# Designing a nanobody against a bacterial polymerase beta nucleotidyltransferase domain-containing protein

The target, a bacterial polymerase beta nucleotidyltransferase domain-containing protein, or possibly one domain of it: MNKIIYLISTHINIFELFTEVYIFGSIVKNSEFPNDIDLLLVYEEYTKEIENEKNIIDEFLATLFKLEIDITLLSEKELMQTNFLEKISFNYQKLK

The starting nanobody, numbered sequentially along the chain: EVQLVESGGGLVQAGGSLRLSCVASGIPLETTAMAWYRQPPGNERDWVATIFKDYIVYADSVKGRFTVSRDNAKNTLYLQMNSLEPEDTATYYCWDLASDIWGQGTLVTVSS

All structures and outcomes here are computed predictions, and no affinity has been measured.

## Round 1: A33Y

With A33Y, the predicted complex seems much more loosely bound. The binder's Ala33, in CDR1, rests against the target's Phe60, and with tyrosine there the nanobody finds no reliable pose. The likely trouble is fitting a large ring into the space occupied by a methyl group. Alanine stays.

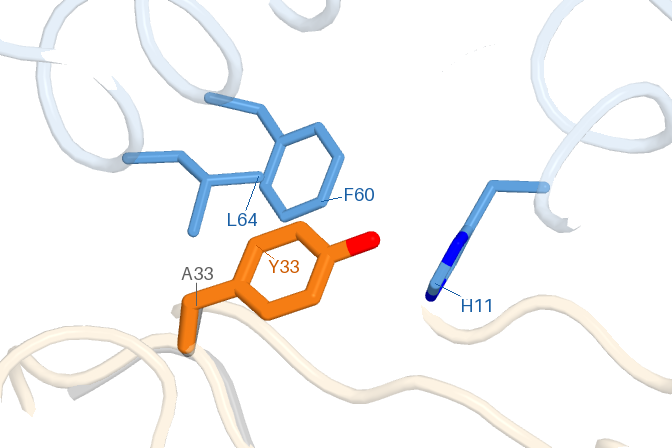
A33Y overlaid on the parent's pose near target His11, Phe60 and Leu64, with the old side chain gray, the new one orange and target residues blue. These views use one predicted model apiece and draw its polar contacts as dashes; the description keeps to bonds found in a majority of the models.

## Round 2: T50Q

T50Q seems to diminish predicted affinity sharply. Thr50, in CDR2, hydrogen-bonds to the target's His11 and packs against both that ring and Phe60. Glutamine can hydrogen-bond too, but its longer reach probably misplaces the polar group. No convincing complex forms, and threonine is retained.

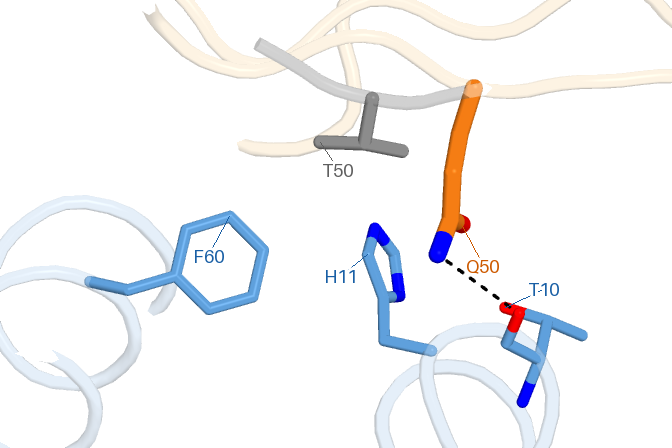
T50Q beside target Thr10, His11 and Phe60.

## Round 3: D100L

Next to the parent sequence, the D100L variant is predicted to bind worse. Asp100, in CDR3, only grazes the target's Lys3, yet leucine leaves the binding mode uncertain. So faint a contact hardly explains the loss, though a negative charge near the lysine may help. The change is dropped.

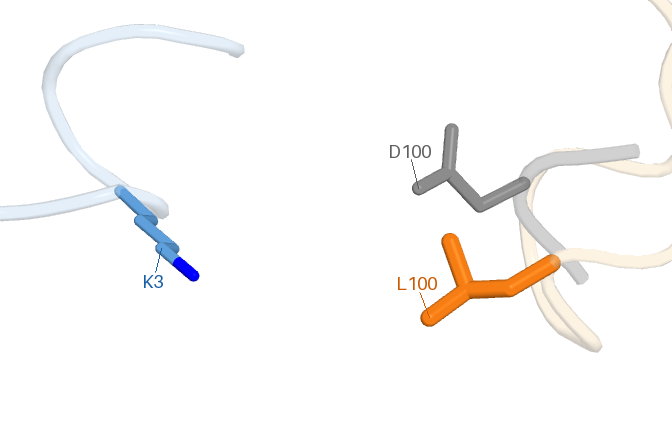
D100L near target Lys3.

## Round 4: A33V and V57I

The modelled interaction made by the A33V, V57I variant gains a great deal of strength, and this becomes the parent sequence. Val33 keeps alanine's contact with the target's Phe60 and also reaches Thr63 and Leu64. In CDR2, Ile57 stays on the target's Ile14 but gives up valine's contact with Asn13.

Elsewhere, the binder's Asp100 now forms a salt bridge with Lys3. Three polar links disappear: the hydrogen bonds from binder Tyr55 to target Glu53 and from binder Asp60 to target Asn13, and the salt bridge from binder Lys63 to target Glu16. Fuller hydrophobic packing and the new bridge plausibly outweigh them, but neither change can be credited alone.

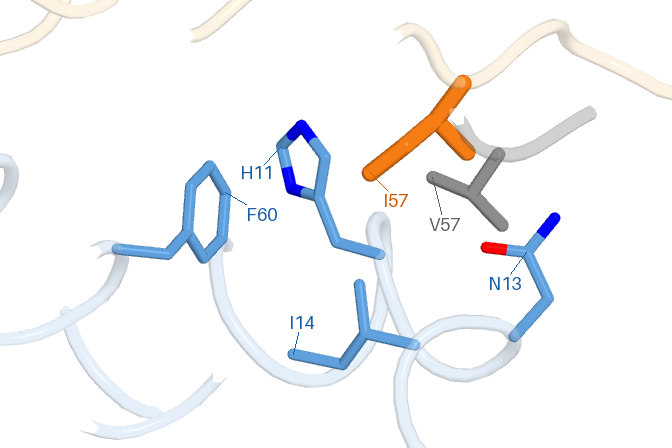
V57I among target His11, Asn13, Ile14 and Phe60.

## Round 5: F52M and L97V

With F52M and L97V, the complex seems far more loosely bound in the model. Phe52, in CDR2, lies across the target's Glu59, Phe60 and Thr63, while Leu97, in CDR3, meets its Leu64. Trading a flat ring for a flexible chain and shortening the leucine could each weaken packing on this helix. The pair gives no dependable pose and is discarded.

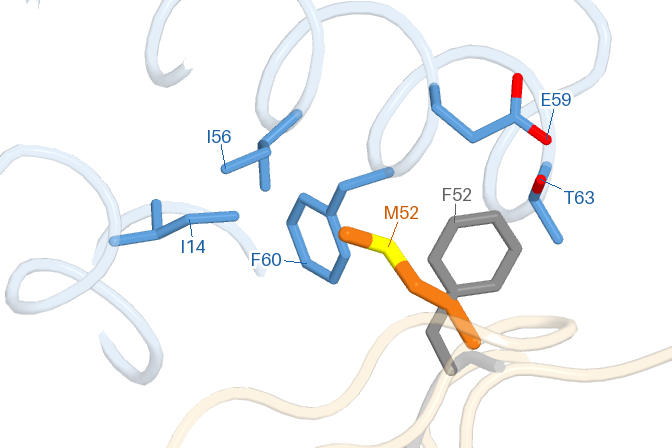
F52M with target Ile14, Ile56, Glu59, Phe60 and Thr63.

## Round 6: V33K and A98K

V33K with A98K seems to cut predicted affinity severely. Val33 and CDR3's Ala98 both touch the target's Leu64, and the valine also covers Phe60 and Thr63. Two long, charged side chains probably cannot shed their water and fit against this largely nonpolar patch. The model finds no clear placement, and neither lysine is kept.

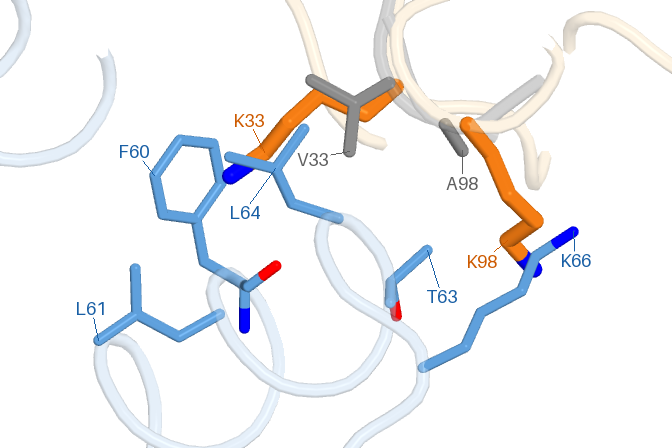
V33K and A98K overlaid on the parent's pose near target Phe60, Leu61, Thr63, Leu64 and Lys66.

## Round 7: I57L

Compared with the parent sequence, the I57L variant is expected to bind better, and it is carried forward. Ile57 packs against the target's Ile14, whereas Leu57 touches both Ile14 and His11, although the binder's Thr50 loses its contact with Phe60. The two side chains are isomers, so this looks like a matter of shape: leucine branches farther from the backbone, which may let it span both target residues.

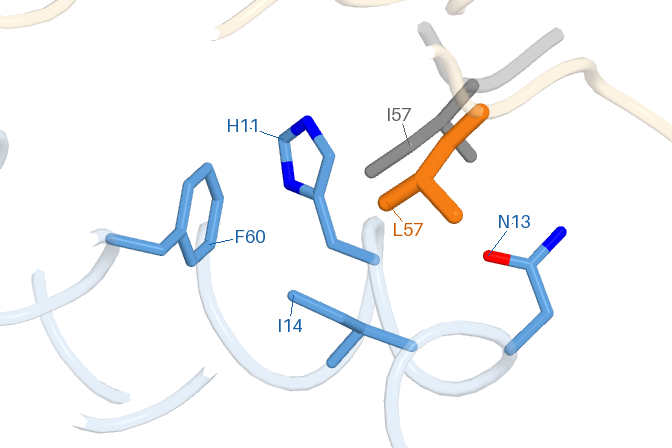
I57L among target His11, Asn13, Ile14 and Phe60.

## Round 8: V33I

The predicted interaction made by the V33I variant loses strength against the parent sequence. Isoleucine touches the same target residues as valine, Phe60, Thr63 and Leu64, so the contacts do not account for the difference. The extra carbon may crowd a space that is already full, in keeping with the tyrosine result. Valine stays.

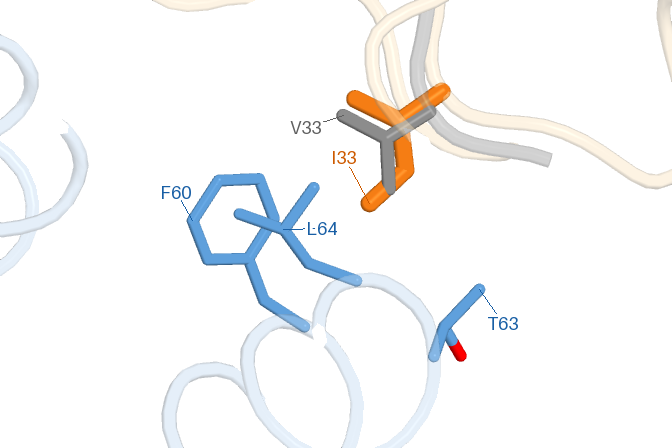
V33I against target Phe60, Thr63 and Leu64.

## Round 9: T31L and D100R

With T31L and D100R, the computed complex seems much more loosely bound. Thr31, in CDR1, only brushes the target's Thr63, but Asp100 holds the salt bridge to Lys3. Arginine puts like charges together, making it the more obvious suspect, although the leucine's share is unknown. The variant has no trustworthy pose and is set aside.

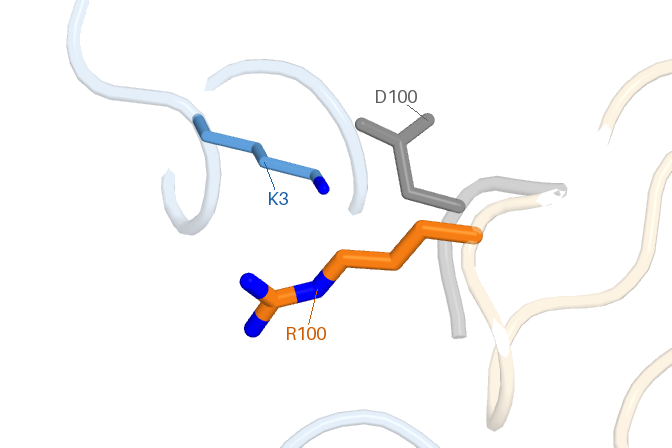
D100R overlaid on the parent's pose near target Lys3.

## Round 10: Y55M

Y55M seems to leave predicted affinity about intact. Tyr55, in CDR2, packs against the target's Ile56, while methionine settles against Ile14 and Phe60. One hydrophobic contact apparently makes up for another, suggesting that the aromatic ring is dispensable. With no clear gain, the parent sequence keeps tyrosine.

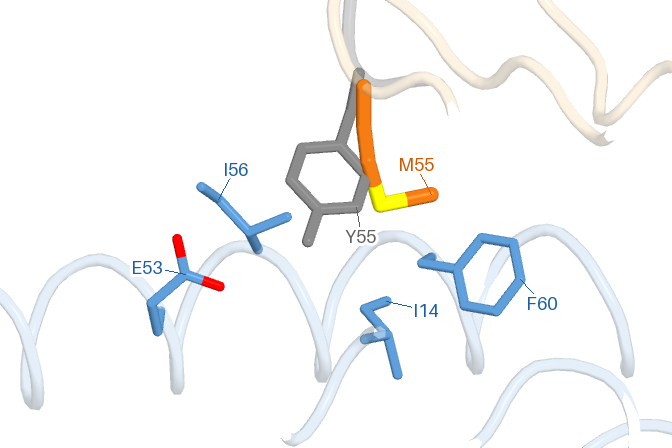
Y55M among target Ile14, Glu53, Ile56 and Phe60.

## Round 11: L97I

Next to the parent sequence, the L97I variant is predicted to bind about equally well. Isoleucine preserves leucine's contact with the target's Leu64 and adds one with Leu7, to no evident benefit. This position seems to accept either shape of hydrophobic side chain, and Leu97 remains.

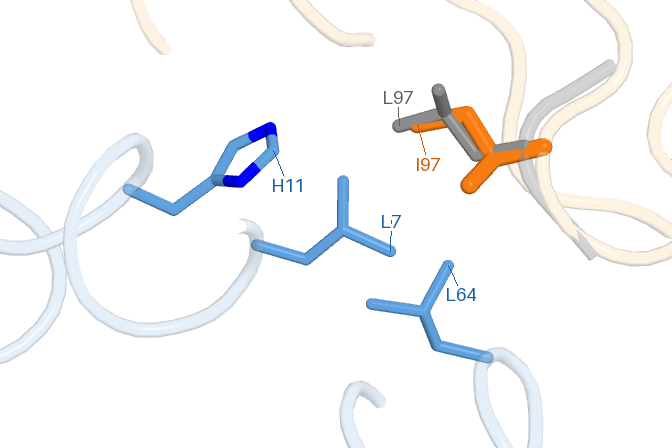
L97I near target Leu7, His11 and Leu64.

## Round 12: D100T

The modelled interaction made by the D100T variant is weaker than that of the parent sequence. The salt bridge to the target's Lys3 is gone, and the neutral threonine makes no lasting contact in its place. That points to a real contribution from the charge pair, and aspartate is retained.

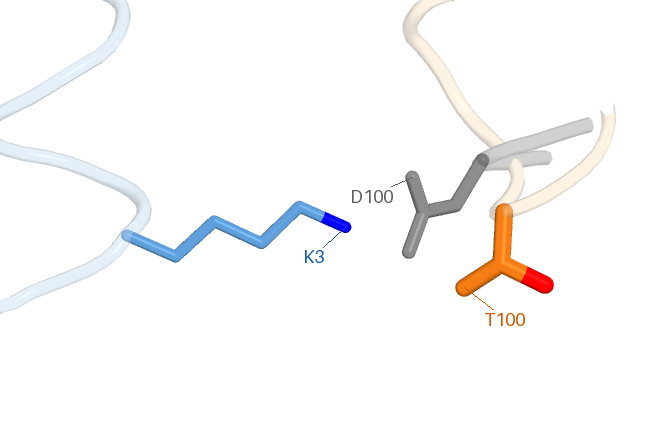
D100T near target Lys3.

## Round 13: F52L

With F52L alone, the predicted complex seems far more loosely bound. Phenylalanine covers the target's Glu59, Phe60 and Thr63, and with leucine the nanobody no longer docks convincingly. Hydrophobicity by itself appears insufficient here, and the broad, flat face of the ring is probably what counts. Phe52 stays.

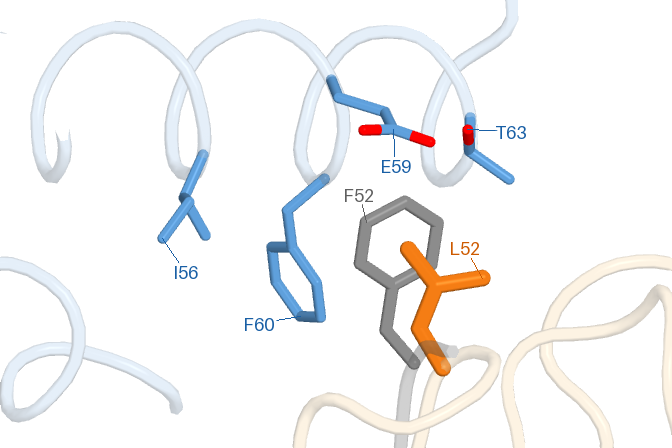
F52L beside target Ile56, Glu59, Phe60 and Thr63.

## Round 14: D100S

D100S seems to diminish predicted affinity. Serine hydrogen-bonds to the target's Lys3, and the binder's Ala98 picks up a contact with Leu64. A neutral hydroxyl can accept a hydrogen bond from lysine but lacks the electrostatic pull of a carboxylate, which may be why it falls short. The change is not kept.

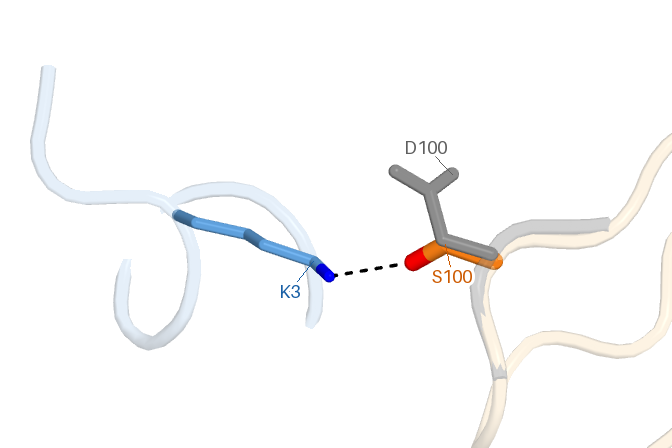
D100S with target Lys3.

## Round 15: L97S and D100G

Against the parent sequence, the L97S, D100G variant is expected to bind much worse. The changes remove both the leucine that packs on the target's Leu64 and the aspartate that pairs with Lys3, and glycine may also loosen CDR3. No stable arrangement emerges. The two effects cannot be separated, and both changes are dropped.

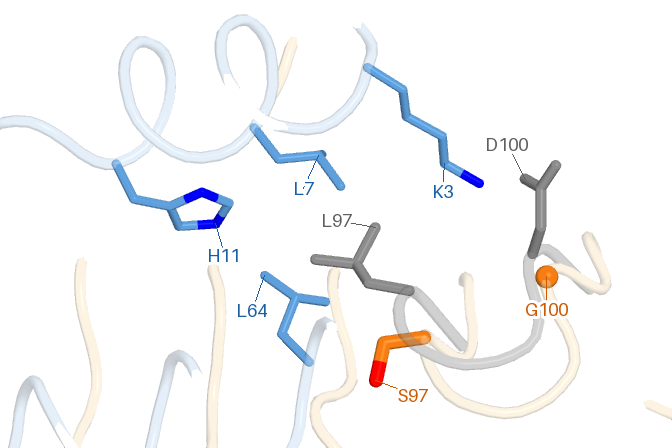
L97S and D100G overlaid on the parent's pose near target Lys3, Leu7, His11 and Leu64.

## Round 16: Y55D and Y58G

The predicted interaction made by the Y55D, Y58G variant loses a great deal of strength. In the parent sequence, Tyr55 packs on the target's Ile56 and the backbone of Tyr58 hydrogen-bonds to its Asn13; the variant has no well-defined pose. Aspartate may be repelled by the target's nearby Glu53, while glycine, though still capable of a backbone bond, could make CDR2 too flexible. Either might be responsible, and both tyrosines remain.

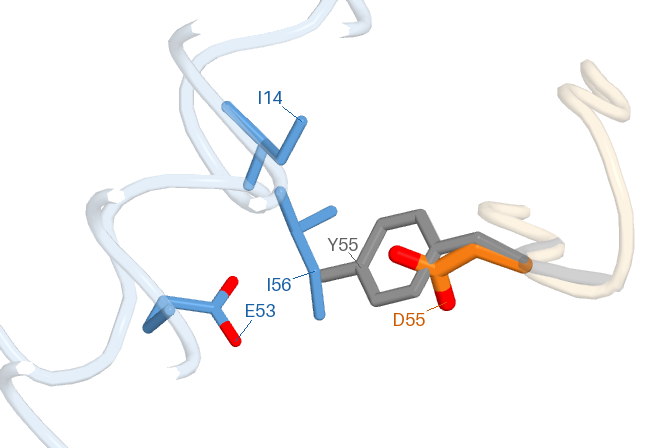
Y55D overlaid on the parent's pose near target Ile14, Glu53 and Ile56.

## Round 17: D100Y

With D100Y, the complex seems more loosely bound in the model. Tyrosine packs against the target's Lys3 in place of the salt bridge, while the binder's Thr50 and Ala98 gain contacts with Phe60 and Leu64, respectively. The added packing apparently cannot repay the lost charge pair, so Asp100 stays.

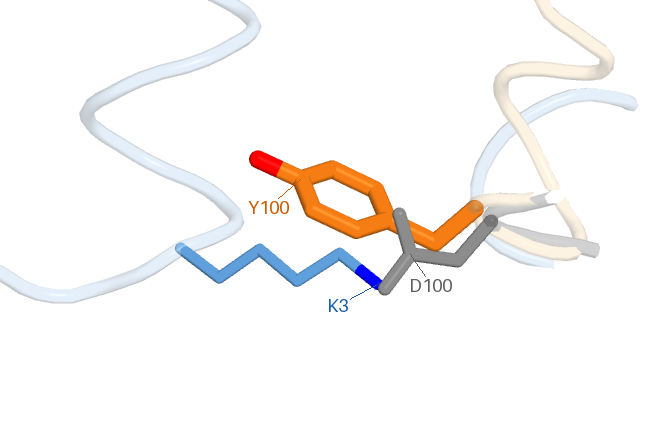
D100Y against target Lys3.

## Round 18: Y55K

Y55K seems to enhance predicted affinity, and it enters the parent sequence. Like tyrosine, lysine packs against the target's Ile56, but it also forms a salt bridge with Glu53. Its hydrocarbon stem and charged tip suit a spot where hydrophobic and acidic residues sit together, which may explain why it gains where methionine only breaks even. The binder's Ala98 also picks up Leu64, while Tyr58 loses its backbone hydrogen bond to Asn13.

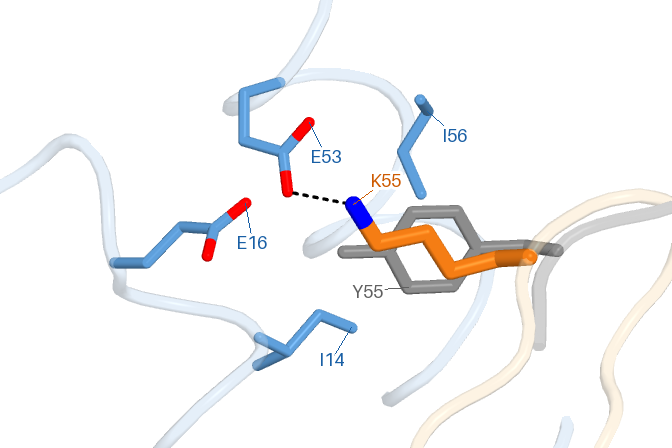
Y55K among target Ile14, Glu16, Glu53 and Ile56.

## Round 19: L57S

Next to the parent sequence, the L57S variant is predicted to bind far worse. Leu57 lies against the target's His11 and Ile14, and serine is probably too small and polar to cover them. The pose becomes unreliable, and leucine is kept.

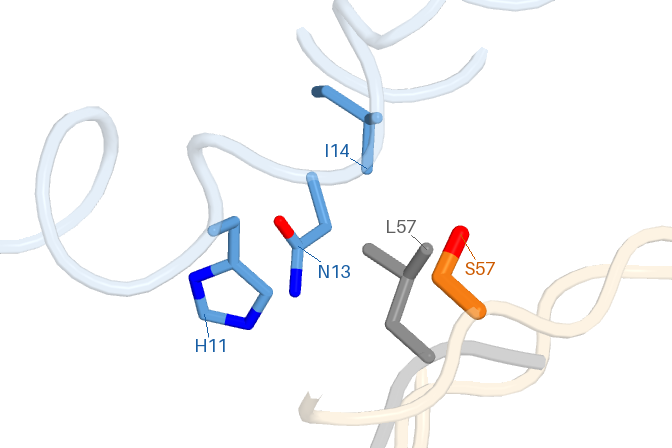
L57S near target His11, Asn13 and Ile14.

## The resulting design

The best design is the one from round 18, which differs from the start by A33V, Y55K and V57L. Its interface is modelled with confidence, and it is predicted to bind far better than the starting nanobody.

Its sequence: EVQLVESGGGLVQAGGSLRLSCVASGIPLETTVMAWYRQPPGNERDWVATIFKDKILYADSVKGRFTVSRDNAKNTLYLQMNSLEPEDTATYYCWDLASDIWGQGTLVTVSS

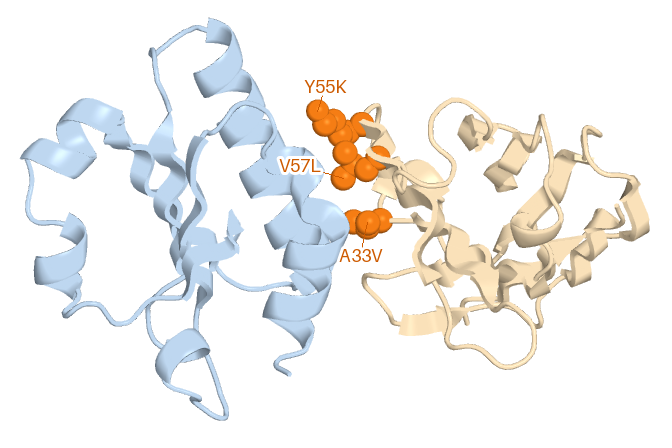
The final complex, with the target pale blue, the binder pale orange and the side chains that differ from the start as orange spheres.

## What this target wants from a binder

The predictions favor closely fitted packing on the target's helices. Around its Phe60, Thr63 and Leu64, the binder does best with a compact valine at 33, an aromatic ring at 52 and leucine or isoleucine at 97, with Ala98 alongside. Against the target's His11 and Ile14, leucine is preferred at 57, while Thr50 supplies a hydrogen bond to His11.

Complementary charges are favored around that core: binder Lys55 for target Glu53, and binder Asp100 for target Lys3. Binder Lys53 also pairs with target Glu59, and framework Trp47 packs on target Thr10 and His11, but neither is varied, so their importance is untested. Polar links to the target's Asn13 and Glu16 appear expendable.

The predictions argue against anything larger than valine at 33, glutamine at 50, leucine at 52, serine at 57 and neutral replacements for Asp100. With less certainty, since the evidence comes from paired changes, they also discourage lysines on the hydrophobic patch and like charges facing the target's Lys3 or Glu53.